A tryptophan at the end of a helix is the most distinctive residue of this site on Primosomal protein 1 from Salmonella enterica. Beside it runs a second helix bearing isoleucines, glutamines, a lysine and an arginine. The binder is a 94-residue minibinder. Every structure and outcome here is computed rather than measured, so real binding may differ.

Target sequence: IPCGKFAMYPAWQPDADFQRQAALWGVALREPVTAEELAAFIAYWQAEGKVFHHIQWQQKLARSVQISRSSNGGMPQRDINSVSEPDNHIPPGFRGHHHHHH

Starting binder: GLDYFLSLFFSYANFKLGKYPRIPGENEFNRALEEVMKELPDEELERRLEELSREILRLAREARFRSWDEVEEFNDRVFDAFDPIFEEAERLLQ

Backbone model:
Amino acid sequence: IPCGKFAMYPAWQPDADFQRQAALWGVALREPVTAEELAAFIAYWQAEGKVFHHIQWQQKLARSVQISRSSNGGMPQRDINSVSEPDNHIPPGFRGHHHHHH
Amino acid sequence: GLDYFLSLFFSYANFKLGKYPRIPGENEFNRALEEVMKELPDEELERRLEELSREILRLAREARFRSWDEVEEFNDRVFDAFDPIFEEAERLLQ
């Protein structure tokens, strides 16, 4: 993990105790972050090119996951390909945590 | 460490927004601050850190947070405010 601020990169991982840390910030995740959720987060932020500290990245991940799960009772979206709605199941918070207006 | 300390400001703002039921206590802030000060290479940086911490906490107590966007924006500014202290500390440690 780079020191200081860094741009998002493919191999980035939140800390092993991420779920516990998120709870300290008021983000109670019912399930651990999935590989799919992490990959989508990384891809979005790589395209944005912004730089943040590791802890800021974790706080943004926590909010992104919380928002994306809000349409599914707080559970990760499962088996996105088998529900055959990938365009309609792109998490709204995936884009909204950066441009959310209210 | 540093991450935990800085996260307390985020937790405080989330409490003020109404998203977190437990407010970090003053003793918790003080302990976390002392742990970070132990890592700094000189007393002037420690003084700067303590002064900035008190000012930001005061601002957070007085602020109104009405949305996640406002909390996140506050949090980004907190990190930006502390960055010069830690950049100088890193320079001194080479």
């Amino acid at each position: 993990i780079p020191c200081g601020k860094f741009a998002m990169y493919p191999a980035w991982q939140p800390d092993a105790d991420f779920q516990r840390q998120a709870a300290l910030w008021g983000v109670a995740l019912r399930e651990p972050v999935t590989a799919e959720e992490l990959a989508a987060f990384i891809a979005y932020w790589q395209a944005e090119g912004k730089v943040f500290h590791h802890i800021q990245w974790q706080q943004k991940l926590a909010r992104s996951v919380q928002i994306s799960r809000s349409s599914n009772g707080g559970m990760p979206q499962r088996d996105i390909n088998s529900v055959s709605e990938p365009d309609n199941h792109i998490p709204p918070g995936f884009r909204g945590h950066h441009h959310h207006h209210h | 460490g540093l991450d935990y300390f800085l996260s307390l400001f985020f937790s405080y703002a989330n409490f003020k927004l109404g998203k977190y039921p437990r407010i970090p206590g003053e003793n918790e802030f003080n302990r976390a601050l002392e742990e970070v000060m132990k890592e700094l290479p000189d007393e002037e940086l420690e003084r700067r850190l303590e002064e900035l911490s008190r000012e930001i906490l005061r601002l957070a107590r007085e602020a109104r947070f009405r949305s996640w966007d406002e909390v996140e924006e506050f949090n980004d500014r907190v990190f930006d405010a502390f960055d010069p202290i830690f950049e100088e500390a890193e320079r001194l440690l080479q």

Binder helix 1 lays S7 and F10 against that tryptophan, target W25, while its S11 and N14 hydrogen bond to the target backbone at L24 and W25. Binder helix 4 sets W68 against target V27 and R63, and F79 against target H53, I55 and Q56. Its acidic side chains pair with target K5, K60 and R63. Each step modifies the incumbent, the best design so far, and is judged against it. All substitutions are in the binder.

Step 1, F10L+S11D, is predicted to be harmful. In the incumbent, F10 rests on target W25 and Q59, and S11 bonds to the backbone of target L24. The variant has no reliable placement. Aspartate cannot donate a hydrogen bond as serine does, which may matter, but the two substitutions are not separated here.

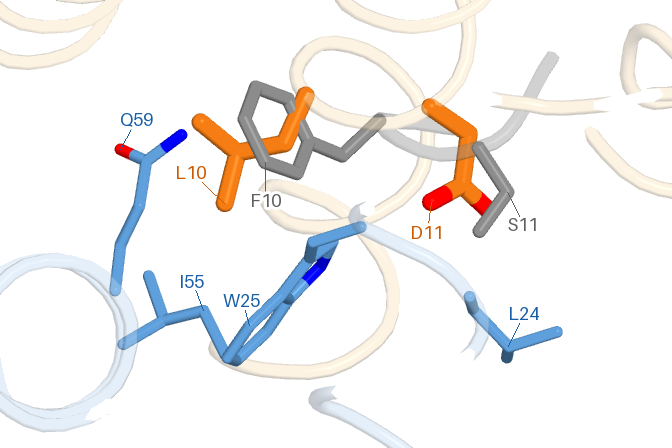
F10L+S11D beside target L24, W25, I55 and Q59, with old side chains gray, new ones orange and target residues blue. Here and below, any dashes link polar atoms that lie close in one sampled model; the text follows the consensus of the predictions, so the two can differ.

Step 2, D3Y+F10K, gives a poorer predicted binder. D3 normally touches target I55, and F10 covers target W25, but the new contacts are uncertain. Burying a charged lysine against tryptophan could be costly, as could the bulk of tyrosine at position 3.

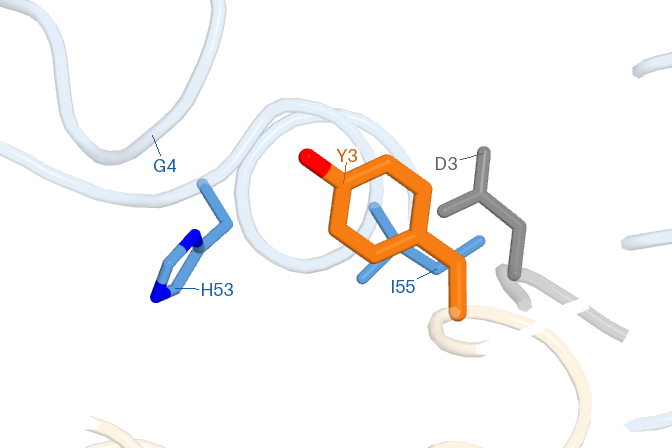
D3Y near target G4, H53 and I55.

Step 3, F10L+W68F, is predicted to be harmless, and with no gain the incumbent stays. L10 still meets target W25 and Q59, while F68 keeps target R63 but lets go of V27. Binder S7 and N14 gain packing on target I55 and W25 respectively, and binder N75 loses its hydrogen bond to target Q59. Leucine's tolerance here suggests that S11D is the more damaging half of step 1.

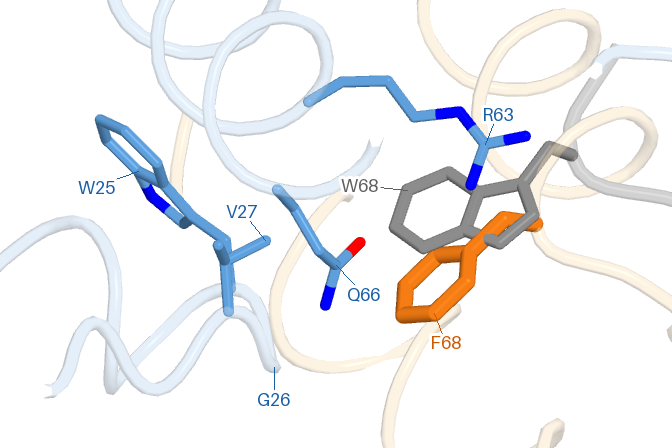
W68F among target W25, V27, R63 and Q66.

Step 4, W68Y+F79Y, ranks worse. The original rings lie on target V27 and R63 and on target H53, I55 and Q56, and no dependable pose emerges with the tyrosines. An added hydroxyl may fit badly at position 79, or the smaller ring may cover less at 68; this pair alone cannot say which.

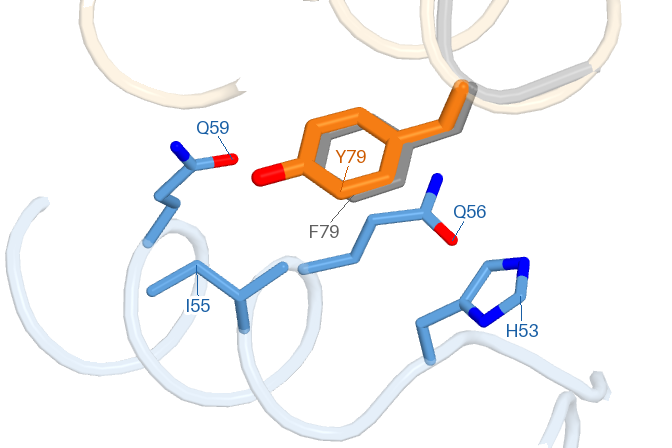
F79Y, overlaid on the earlier design's pose, with target H53, I55, Q56 and Q59.

With step 5, D76N+D83E, computed binding goes down. Binder D76 ordinarily hydrogen bonds to target Q56 and pairs with K60, while binder D83 pairs with target K5 and both bonds to and leans on H53. The variant's position is unresolved. Neutralizing one carboxylate and lengthening the other plausibly upsets these polar links.

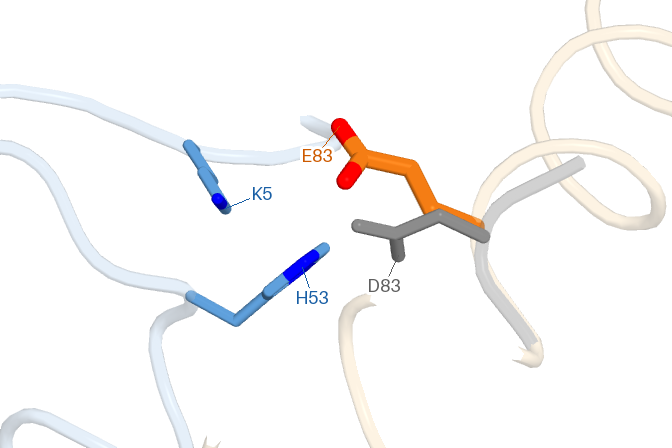
D83E next to target K5 and H53.

Step 6, E72L+D83S, is predicted to weaken binding. It removes the charges behind the salt bridges from E72 to target K60 and R63 and from D83 to target K5. No trustworthy pose results, perhaps because this basic surface needs acidic partners.

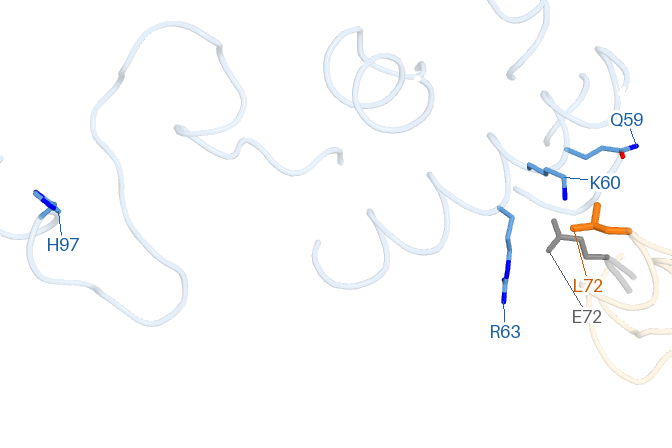
E72L near target Q59, K60 and R63.

Step 7, D69N, ranks about level and is not kept. The salt bridge to target R63 gives way to a hydrogen bond and packing with target H100. That histidine belongs to what appears to be a purification tag, so the contact says little about the natural protein. The charge at position 69 seems dispensable.

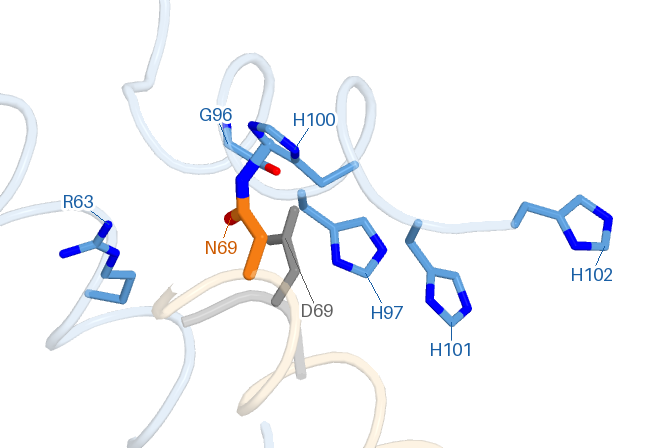
D69N with target R63 and the tail around H100.

Step 8, S7Y+N75H, yields a poorer predicted binder. S7 sits against target W25 and N75 hydrogen bonds to target Q59, but their replacements cannot be located with confidence. Both are larger, so crowding is a reasonable guess.

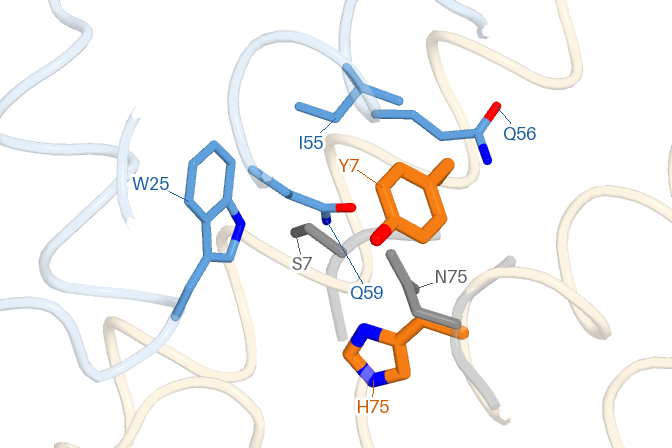
S7Y+N75H, overlaid on the earlier design's pose, with target W25, I55, Q56 and Q59.

Step 9, L2I+E72D, is predicted to be helpful and becomes the incumbent. Position 2 has no consistent contact with the target before or after. Where E72 reaches target K60 and R63, the shorter D72 pairs with K60 alone. The binder shifts, and its W68 picks up target I67. The new seating may explain the gain, though neither substitution can be credited alone.

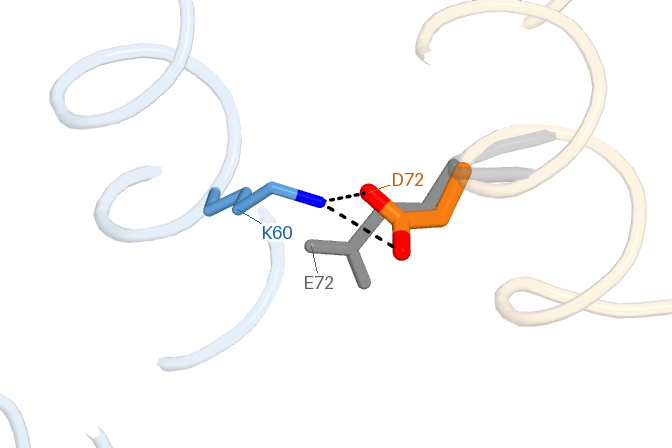
E72D beside target K60, with the old binder superposed on the new pose.

Step 10, F79V, lowers computed binding. Valine retains target H53 and Q56 but no longer reaches I55. As the binder moves, its S7 and F10 take up target I55 and its N14 bonds to target Q59, but F10 leaves target W25 and W68 leaves target I67. The broad phenyl ring probably fills this patch in a way that keeps both helices seated.

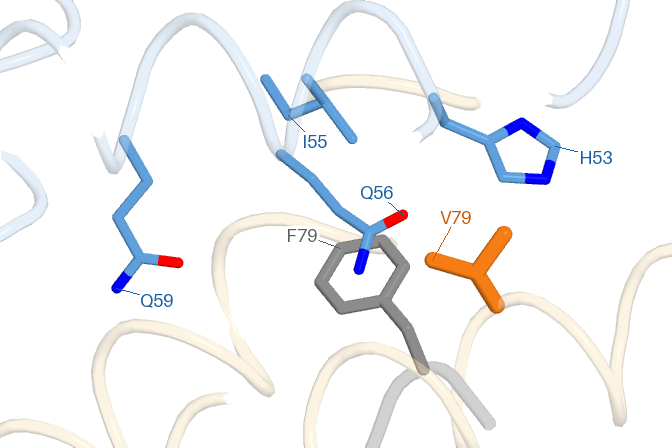
F79V against target H53, I55, Q56 and Q59.

Step 11, W68Y, is predicted to strengthen binding greatly, and it joins L2I+E72D in the incumbent. Tyrosine keeps tryptophan's contacts with target R63 and I67 and adds Q66. A slimmer ring with a polar tip may suit this partly polar surface. The pose moves again: binder D72 trades target K60 for R63, and binder D80 loses its salt bridge to target K5. The result casts suspicion on F79Y in step 4, although the background there is different.

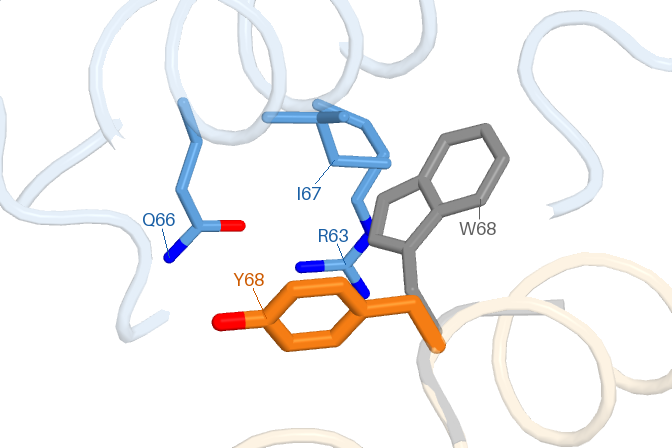
W68Y with target R63, Q66 and I67, the old binder superposed on the new pose.

Step 12, D72E+D83I, ranks far worse. In the incumbent, D72 lies against target R63 in a salt bridge, and D83 engages target K5 and H53. The variant finds no convincing placement. Isoleucine can make neither of D83's polar interactions, though the longer acid at 72 may share the blame.

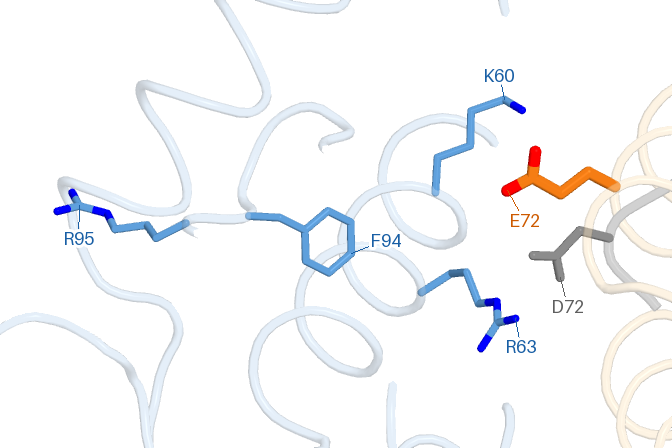
D72E near target K60, R63, F94 and R95.

Step 13, F10M, makes a much poorer predicted binder. Methionine touches target W25 and Q59 just as phenylalanine does, but the binder shifts and its F15 comes off target W25 and G26. A flexible chain may brace helix 1 less well. Since leucine is tolerated in the earlier background of step 3, loss of aromaticity is unlikely to be the whole explanation.

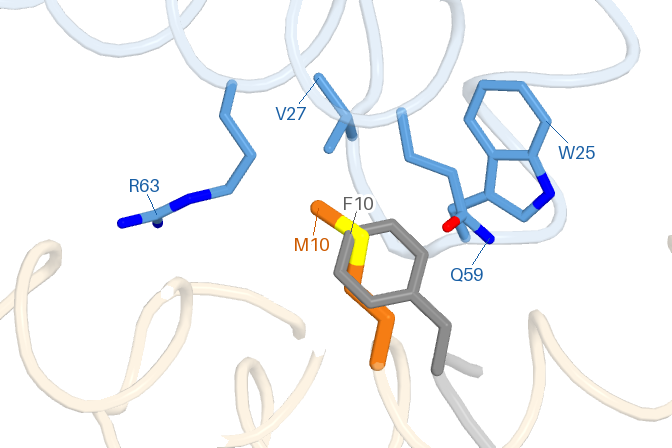
F10M among target W25, V27, Q59 and R63.

In step 14, F10I+D72E, computed binding falls sharply. I10 adds target I55 to W25 and Q59, and E72 pairs with target K60 instead of R63. In the altered pose, binder D69 bridges to target R63, and binder N14 gains packing on target W25 but loses its bond to R63. Binder D3 and S11 also lose their packing on target I55 and W25 respectively. The new contacts apparently do not compensate for the old, and either substitution could be responsible.

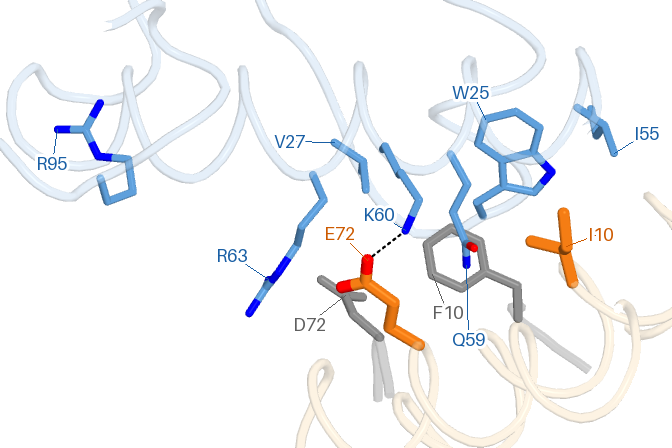
F10I+D72E with target W25, I55, Q59, K60 and R63.

Step 15, D3Y+D72G, is predicted to be very harmful. Y3 keeps the contact with target I55, whereas G72 only grazes target R63. The missing salt bridge and glycine's tendency to loosen helices are plausible causes, but a cost from the tyrosine cannot be excluded.

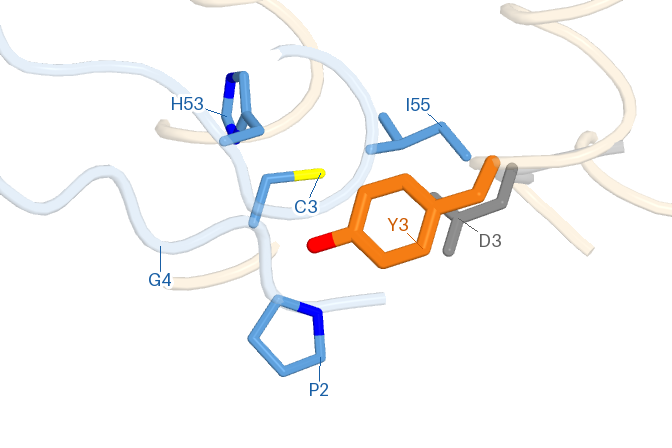
D3Y near target P2, C3, G4, H53 and I55.

Step 16, D3M, ranks much worse. Methionine keeps target I55 and adds H53, yet the binder moves and its S11 stops packing against target W25. The contacts do not readily explain so large a drop. Aspartate may help through its charge, which generally suits the first turn of a helix.

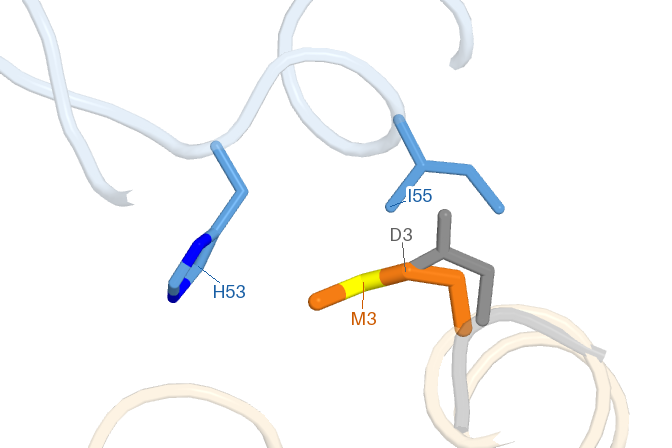
D3M beside target H53 and I55.

Step 17, N14P+D72K, is predicted to weaken binding severely. The incumbent's N14 hydrogen bonds to the backbone of target W25 and to R63, the arginine also held by binder D72. The variant cannot be placed reliably. Proline would remove those bonds and could kink helix 1, while lysine would face a like charge.

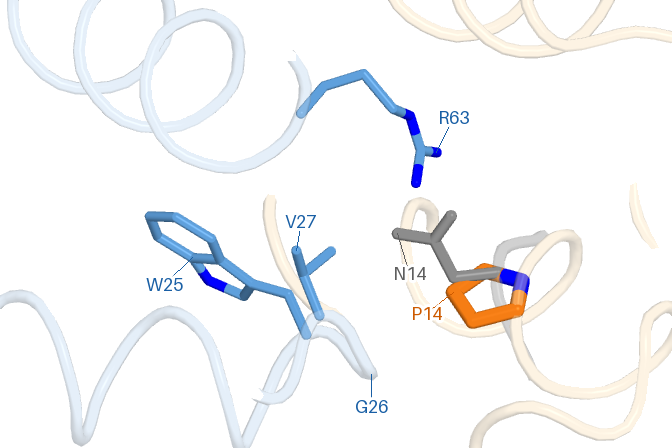
N14P, overlaid on the earlier design's pose, with target W25, G26, V27 and R63.

The best design overall is the incumbent from step 11, L2I+W68Y+E72D. It is a far better predicted binder than the start, and its interface is modelled with confidence.

Final binder: GIDYFLSLFFSYANFKLGKYPRIPGENEFNRALEEVMKELPDEELERRLEELSREILRLAREARFRSYDEVDEFNDRVFDAFDPIFEEAERLLQ

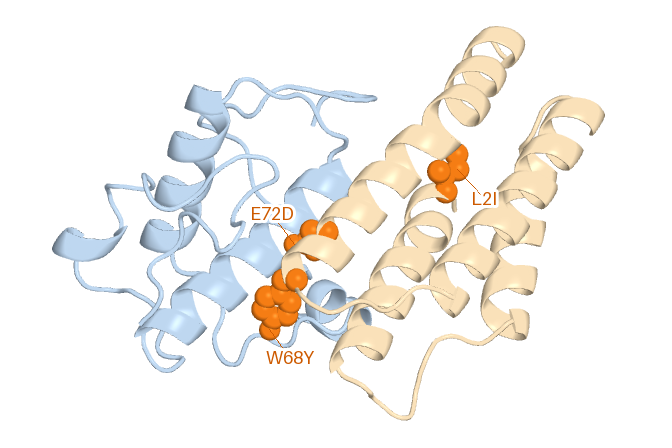
The whole final complex, with the target pale blue, the binder pale orange and the side chains changed by L2I+W68Y+E72D as orange spheres.

The predictions favor a binder that covers the region around target W25 with helix 1 and meets the neighbouring basic surface with helix 4. Aromatic side chains anchor both: F10 on target W25 and Q59, F79 on target H53, I55 and Q56, and Y68 on target R63, Q66 and I67. Tyrosine at 68 is the only gain traced to a single substitution. Around target W25, the favored design has F15 alongside small polar residues at 7, 11 and 14, with S11 and N14 bonding to the target backbone. On helix 4, N75 bonds to target Q59, and aspartates at 72, 76 and 83 pair with target R63, K60 and K5, though the evidence for these polar positions comes from paired substitutions. Salt bridges from binder positions 69 and 80 appear optional.

The predictions disfavor valine at 79 and methionine at 3 or 10, even where local contacts survive or grow. Less certainly, they argue against bulk at 7 and 75, charge at 10 or 11, a hydroxyl on the ring at 79, loss of the acids at 72, 76 and 83, and proline or glycine within the contact helices.